# Side-chain changes at an antibody interface with an ArsR/SmtB family transcription factor

An arginine on a loop of the target sits among charged, polar and proline residues of the antibody's VH domain. The target is an ArsR/SmtB family transcription factor from Alphaproteobacteria, and the binder is an Fv fragment. All structures and effects reported here rest on computational prediction of the interface; none is measured.

Target sequence: MRTPNHLVRELEADARAAADLLRVLANEHRLLVLCALRTGELSVGQLAERVGLSQSALSQHLARLRSDRIVSTRRQGQTIFYGIADPDALSLVEALAGVMQRRREGR

Starting design: VH: EVQLQQSGVELVRAGSSVKMSCKASGYTFTKYVMNWVKQRPGQGLEWIGYNDIQRDTTAYNEKFKGKTTLTVDKSSSTAYMQLRSLTSEDSAVYFCARSNSPENPGAFGYWGQGTTLTVSS VL: DIQMTQIPSSLSASLGDRVSISCRASQDVSKFFNWYQQKPDGTIKLLIYFASNLQSGVPSRFSGSGSGTDYSLTISNLEQEDIATYFCQQFNKKPRTFGGGTKLEIK

A model of the two together, with the target as the first chain:
Amino acid sequence: MRTPNHLVRELEADARAAADLLRVLANEHRLLVLCALRTGELSVGQLAERVGLSQSALSQHLARLRSDRIVSTRRQGQTIFYGIADPDALSLVEALAGVMQRRREGR
Amino acid sequence: EVQLQQSGVELVRAGSSVKMSCKASGYTFTKYVMNWVKQRPGQGLEWIGYNDIQRDTTAYNEKFKGKTTLTVDKSSSTAYMQLRSLTSEDSAVYFCARSNSPENPGAFGYWGQGTTLTVSS
Amino acid sequence: DIQMTQIPSSLSASLGDRVSISCRASQDVSKFFNWYQQKPDGTIKLLIYFASNLQSGVPSRFSGSGSGTDYSLTISNLEQEDIATYFCQQFNKKPRTFGGGTKLEIK
């Protein structure tokens, strides 16, 4: 379904904000983090295992995601869990997954 | 402790404007989002909009664009809501509500006591 | 706008009872969903955030569950202080919207 013209004009007006959001998501490891968190919270150790990074390498990506409010933390005992806090980020990840599926199938 | 102290009861004439305040204390004002919510007597809650103080941006529920202006004064840690062209439909209790954490702006973790506005003809 | 339908609109229960309040969103809100309590004096507090996370300081007799479009708040071992109106809220999509409320009385 085509995007209505009035929505495209509104996106043009929001171009800086849209680019800022895309810039945060434009990283392979940050995308993998969001994919892992799509269905629920994970600890830092679980994320490192799922993404295939050391915890130290992962920490820079998590810090960026936290500062832009893409993810939030919750403490339970000695464990810190991460979860997606931004519904727009989740929506974009879902949309991107759909686009990549279409590209793969439309070969 | 987090406190949001709202300004007192307002009784105003239809057609005029009013500006109410929400003074914050007990936390770093500039790290959070301040929301405003309307509650008419015996009715539910309506989200009006917010000031994202950290990002210096403002968002409105489309229903309240043109009716409201949301501002902040960082030096006094105070958020303001101005309502213009008042009608009886604007009679309600108005709450300010701070985001639950800097990372979770979608949950309203702390609420002011509310300001009651009565618009008379 | 996402419509939020709460059922029941009011209920009366005895001290010690277990009650549940339902909230249905007109579209998937992906657990970007909160519960609030408004006491008779008008004061409001957050009870549950992200559908199931208990806010600090809220008694463990409160719990939230649900996914997609259907969510519930459960209160076990009702106490006198639980006399209040309960509101659901989604923040998956702007404008943020609330349910119509459920007024709880103790008989």

Numbering is sequential along each chain, and residues without a VH or VL label belong to the target. The arginine, Arg69, forms a salt bridge with VH Asp52, hydrogen-bonds to VH Gln54 and the backbone of VH Pro102, and lies against VH Arg55 and VH Pro105. VH Glu103 pairs with Arg66, while VL Phe32 and VL Phe50 cover a largely nonpolar patch around Ala85. Each variant is compared with the working design, the best so far.

## VH T58I and VH E103V

With VH T58I and VH E103V, the Fv is predicted to bind much more weakly, and no reliable pose emerges. VH Thr58 has no steady target contact, but VH Glu103, in CDR-H3, pairs with Arg66, packs on Ser72 and hydrogen-bonds to Thr73. Valine can supply neither charge nor side-chain hydrogen bonds, a plausible cause, although the changes are not separated.

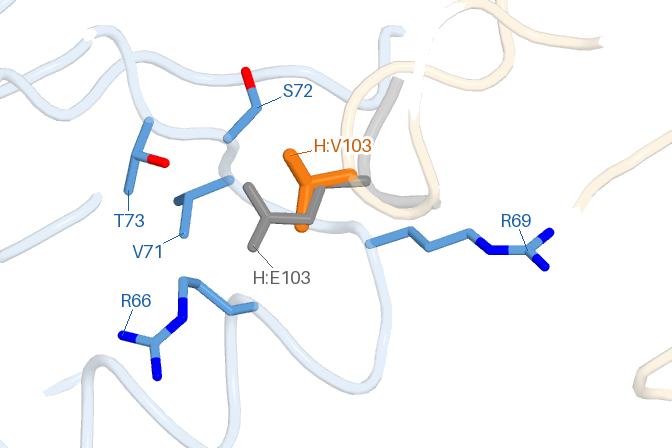
VH E103V laid onto the earlier pose near Arg66, Ser72 and Thr73, with the old side chain gray, the new orange and target residues blue. Here and below, any dashes link polar atoms that lie close in one sampled model; the text goes by what most predictions agree on, which may be fewer bonds.

## VL F32Y

VL F32Y is computed to be strongly unfavorable, leaving the pose uncertain. The original CDR-L1 ring rests on Ile84, Ala85, Asp86, Pro87 and Leu90. Tyrosine adds only a hydroxyl, which suggests that this patch poorly accommodates extra length or polarity.

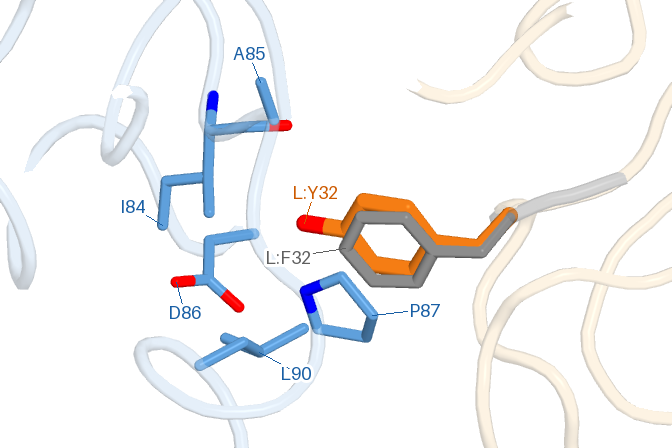
VL F32Y laid onto the earlier pose beside Ile84, Pro87 and Leu90.

## VL F33L

VL F33L leaves the modelled interface essentially unchanged. Neither side chain at this CDR-L1 position steadily touches the target, and the starting design is kept.

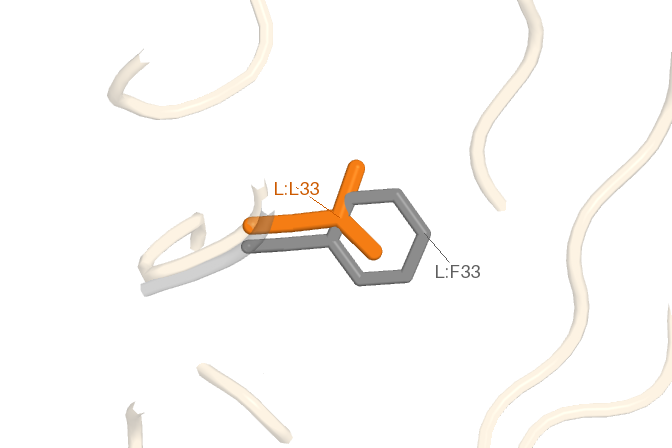
VL F33L, with no target residue close enough to draw.

## VH R55G and VL F50Y

Combining VH R55G with VL F50Y makes the modelled interface deteriorate sharply, with no dependable pose. Glycine removes a CDR-H2 side chain that packs on Arg69 despite their like charges, and tyrosine adds a hydroxyl to the CDR-L2 ring on Ala85. Either could be responsible.

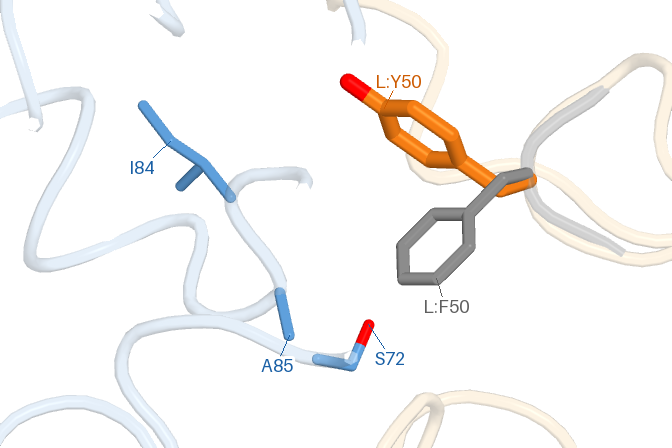
VL F50Y laid onto the earlier pose near Ser72, Ile84 and Ala85.

## VH E103D and VL F33L

The variant carrying VH E103D and VL F33L is predicted to bind more tightly and becomes the working design. VL Leu33 still makes no steady contact and was neutral alone, which points to the aspartate. It keeps the Arg66 salt bridge, the packing on Arg66 and Ser72 and the bond to the Thr73 backbone, but drops the other bond to Thr73. The shorter acid may fit better, though the contacts alone do not explain the gain.

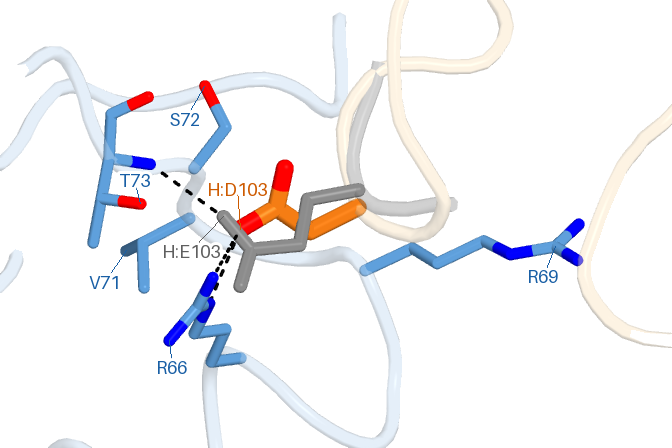
VH E103D beside Arg66, Ser72 and Thr73.

## VH N104T and VL F50V

Together, VH N104T and VL F50V are computed to be highly unfavorable, and the Fv cannot be placed reliably. VH Asn104 only grazes Ser72, whereas VL Phe50 packs on Ala85. Valine may be too short to replace that ring, but the threonine could also disturb CDR-H3.

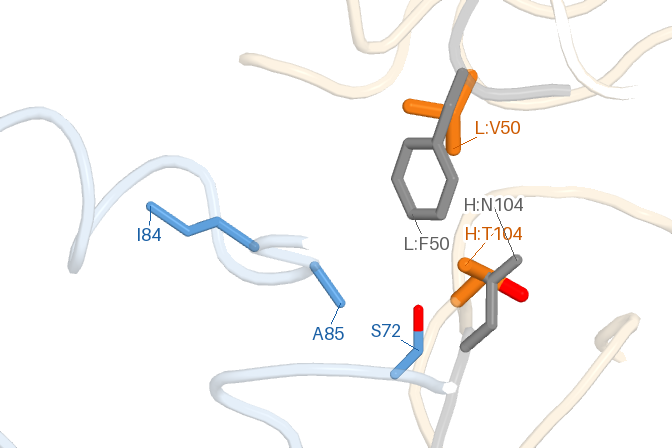
VL F50V and VH N104T laid onto the earlier pose near Ser72, Ile84 and Ala85.

## VL N92Y

VL N92Y is predicted to bind more weakly. Where the CDR-L3 asparagine brushes Pro87, tyrosine packs on it and hydrogen-bonds to Ser91. However, the framework residue VL Tyr49 loses its packing on Arg74, so the larger ring may shift the Fv at a net cost.

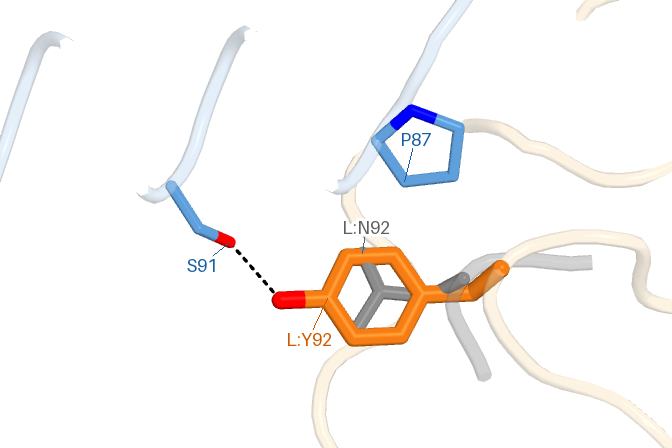
VL N92Y beside Pro87 and Ser91.

## VH P105Y and VL F32Y

Under VH P105Y and VL F32Y, the modelled interface deteriorates greatly and the pose is unresolved. A bulky ring replaces the proline against Arg69, but VL F32Y is already damaging alone, so little can be inferred about VH Tyr105.

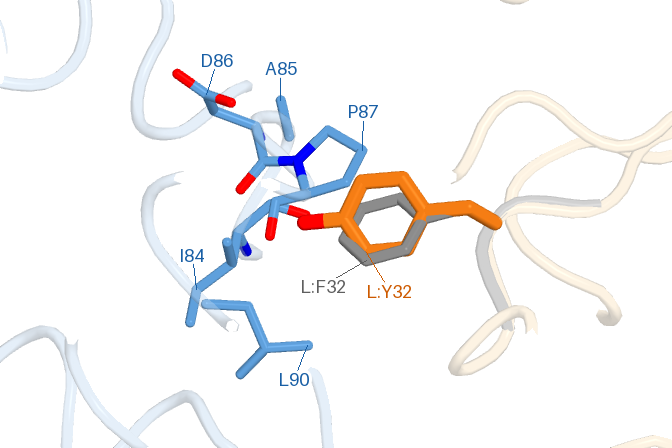
VL F32Y laid onto the earlier pose near Ile84, Ala85 and Pro87.

## VH D103E and VL N92Y

Pairing VH D103E with VL N92Y is computed to be unfavorable. The tyrosine again contacts Pro87 and Ser91. The restored glutamate packs on Arg66 and Ser72 but lacks the aspartate's salt bridge and bond to the Thr73 backbone. Since VL N92Y is unfavorable alone, the glutamate's share is unclear.

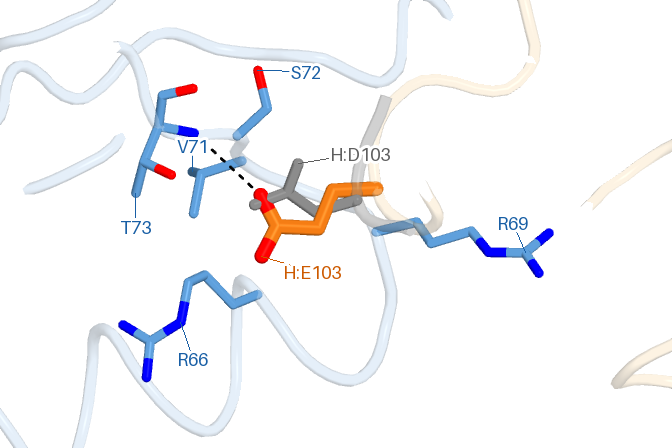
VH D103E beside Arg66, Ser72 and Thr73.

## VL Y49W and VL F91L

With VL Y49W and VL F91L, predicted binding is far weaker. Tryptophan trades firm packing on Arg74 for glancing contacts with Ser72, Arg74, Gly83 and Ile84. Leucine, in CDR-L3, still skims Pro87 but no longer Ala85, and VH Asp103 loses its bond to the Thr73 backbone. The pair appears to loosen the fit beyond its own positions.

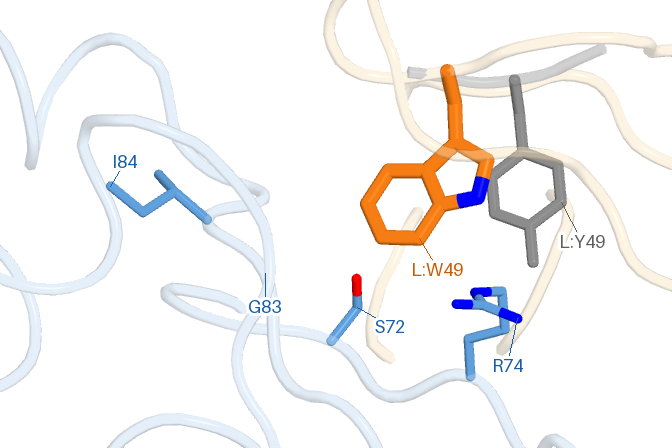
VL Y49W near Ser72, Arg74, Gly83 and Ile84.

## VH D103N and VL F50A

VH D103N with VL F50A is computed to be markedly unfavorable and yields no trustworthy pose. Asparagine keeps aspartate's shape without the charge that pairs with Arg66, while alanine removes the ring on Ala85. Both losses may contribute.

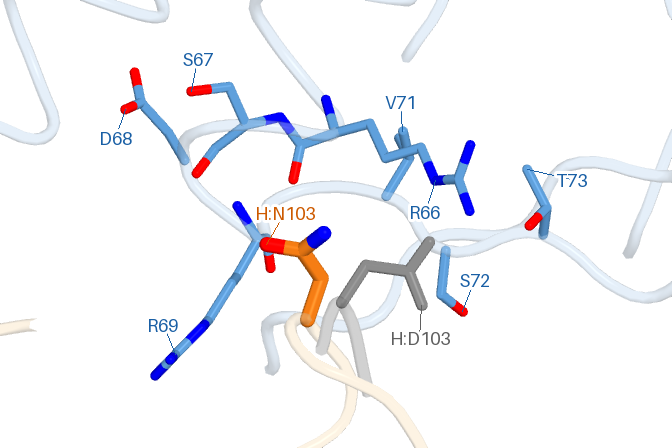
VH D103N laid onto the earlier pose near Arg66, Ser72 and Thr73.

## VH K31N and VH D103I

The modelled interface deteriorates severely with VH K31N and VH D103I, and the binding position is uncertain. VH Lys31, in CDR-H1, has only marginal contact with Arg69. The likelier cause is isoleucine, which puts hydrocarbon where a carboxylate meets Arg66 and the Thr73 backbone.

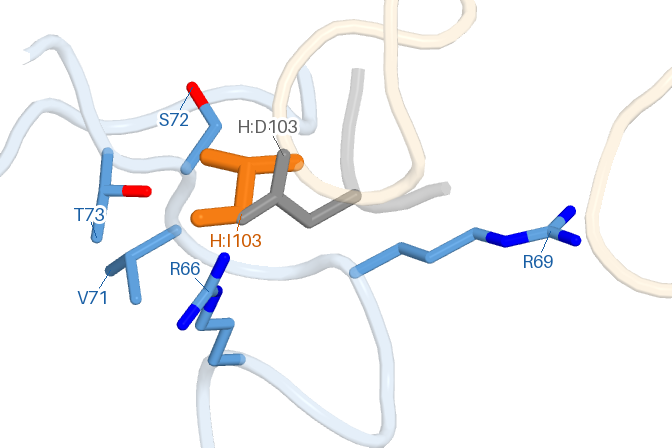
VH D103I laid onto the earlier pose near Arg66, Ser72 and Thr73.

## VL F32Y and VL F50L

The variant with VL F32Y and VL F50L is predicted to bind far more weakly, without a settled pose. Both rings on the Ala85 patch are altered. The tyrosine could account for the result, masking any effect of leucine.

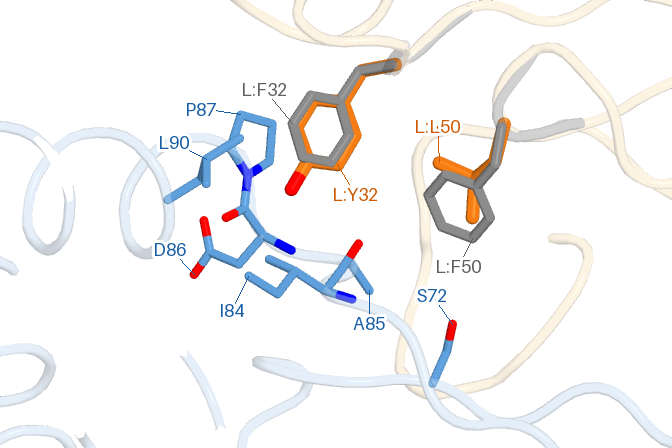
VL F32Y and VL F50L laid onto the earlier pose near Ile84, Ala85 and Pro87.

## VL F32P and VL F50Y

VL F32P and VL F50Y together are computed to be very unfavorable, again with no reliable placement. Proline removes the broad aromatic surface over Ile84, Pro87 and Leu90 and may reshape CDR-L1, while tyrosine brings a polar group toward Ala85. Their effects cannot be separated.

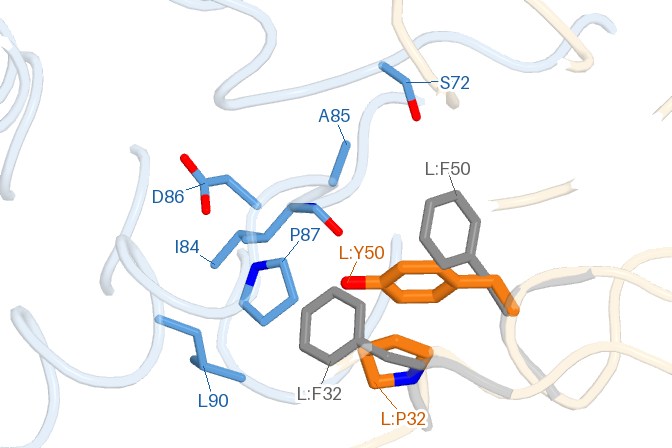
VL F32P and VL F50Y laid onto the earlier pose near Ala85, Pro87 and Leu90.

## VL S30R

With VL S30R, the modelled interface improves, and this variant becomes the working design. The CDR-L1 serine scarcely reaches Leu90. Arginine packs on it, hydrogen-bonds to Ser91 and the Pro87 backbone, and forms a salt bridge with Glu94; VL Phe91 also settles onto Pro87. A long chain with a positive tip seems well matched to a helix that offers a nonpolar surface followed by an acid.

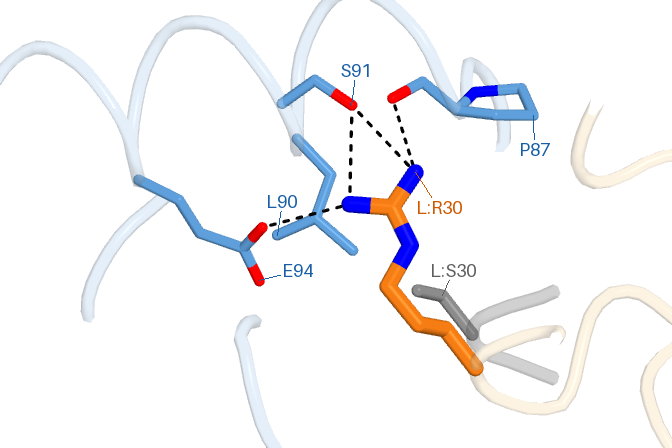
VL S30R beside Pro87, Leu90, Ser91 and Glu94.

## VL F32Y and VL F50Y

Introducing VL F32Y and VL F50Y gives much weaker predicted binding. VL Tyr32 keeps Pro87 and Leu90 but exchanges packing on Ile84 for a hydrogen bond to its backbone, and VL Tyr50 loses steady contact with the target. VH Asp103 no longer packs on Arg66, nor VL Phe91 on Pro87, and VH Lys65 approaches the like-charged Arg2. The new bond apparently cannot offset this disturbed fit.

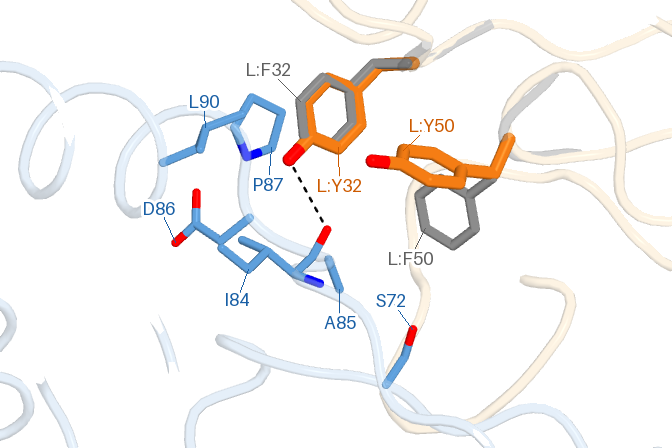
VL F32Y and VL F50Y near Ile84, Ala85, Pro87 and Leu90.

## VH P102R and VH P105V

The variant with VH P102R and VH P105V is predicted to bind more tightly, and both changes are kept. VH Arg102 retains the backbone hydrogen bond to Arg69, and VH Val105 still packs on it, while VH Arg55 loses a bond to the Ser67 backbone. These contacts do not explain the gain. Removing the prolines may relax CDR-H3, but neither change can be credited alone.

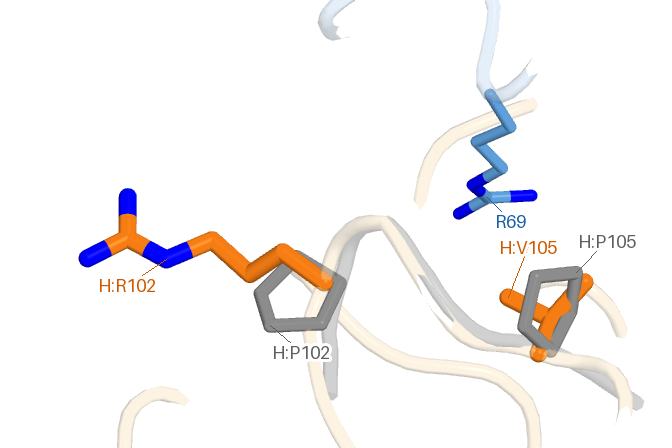
VH P102R and VH P105V beside Arg69.

## The resulting design

This last variant is the best overall, carrying VH P102R, E103D and P105V with VL S30R and F33L. Its interface is confidently modelled, and it is predicted to bind far more tightly than the starting design.

Final design: VH: EVQLQQSGVELVRAGSSVKMSCKASGYTFTKYVMNWVKQRPGQGLEWIGYNDIQRDTTAYNEKFKGKTTLTVDKSSSTAYMQLRSLTSEDSAVYFCARSNSRDNVGAFGYWGQGTTLTVSS VL: DIQMTQIPSSLSASLGDRVSISCRASQDVRKFLNWYQQKPDGTIKLLIYFASNLQSGVPSRFSGSGSGTDYSLTISNLEQEDIATYFCQQFNKKPRTFGGGTKLEIK

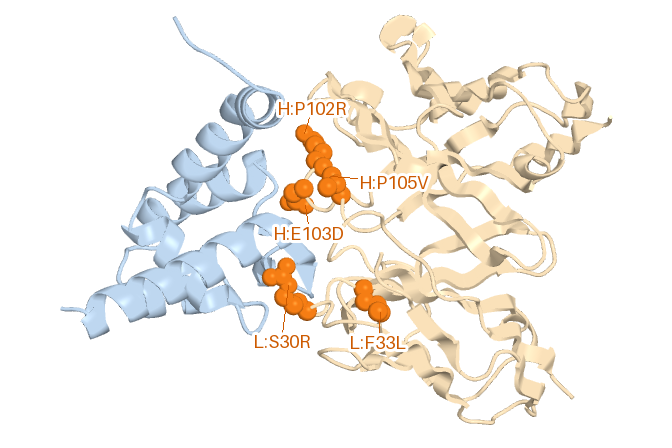
The final complex, with the target pale blue, the binder pale orange and side chains that differ from the start as orange spheres.

## What the target asks of a binder

The predictions favor an acid at VH 103, preferably aspartate, to pair with Arg66; every uncharged replacement fares badly, though always alongside another change. Around Arg69, the best design keeps VH Asp52, Gln54 and Arg55, with a backbone hydrogen bond from VH 102 and a compact nonpolar side chain at VH 105.

On the VL side, the predictions favor phenylalanine at position 32 over Ile84, Ala85, Pro87 and Leu90, and arginine at position 30 reaching Ser91 and Glu94. VL Phe50 on Ala85, VL Tyr49 on Arg74 and VL Phe91 on Pro87 also appear worth keeping, although none is changed alone. They argue against tyrosine at VL 32 or VL 92, where a new hydrogen bond can come with lost packing elsewhere.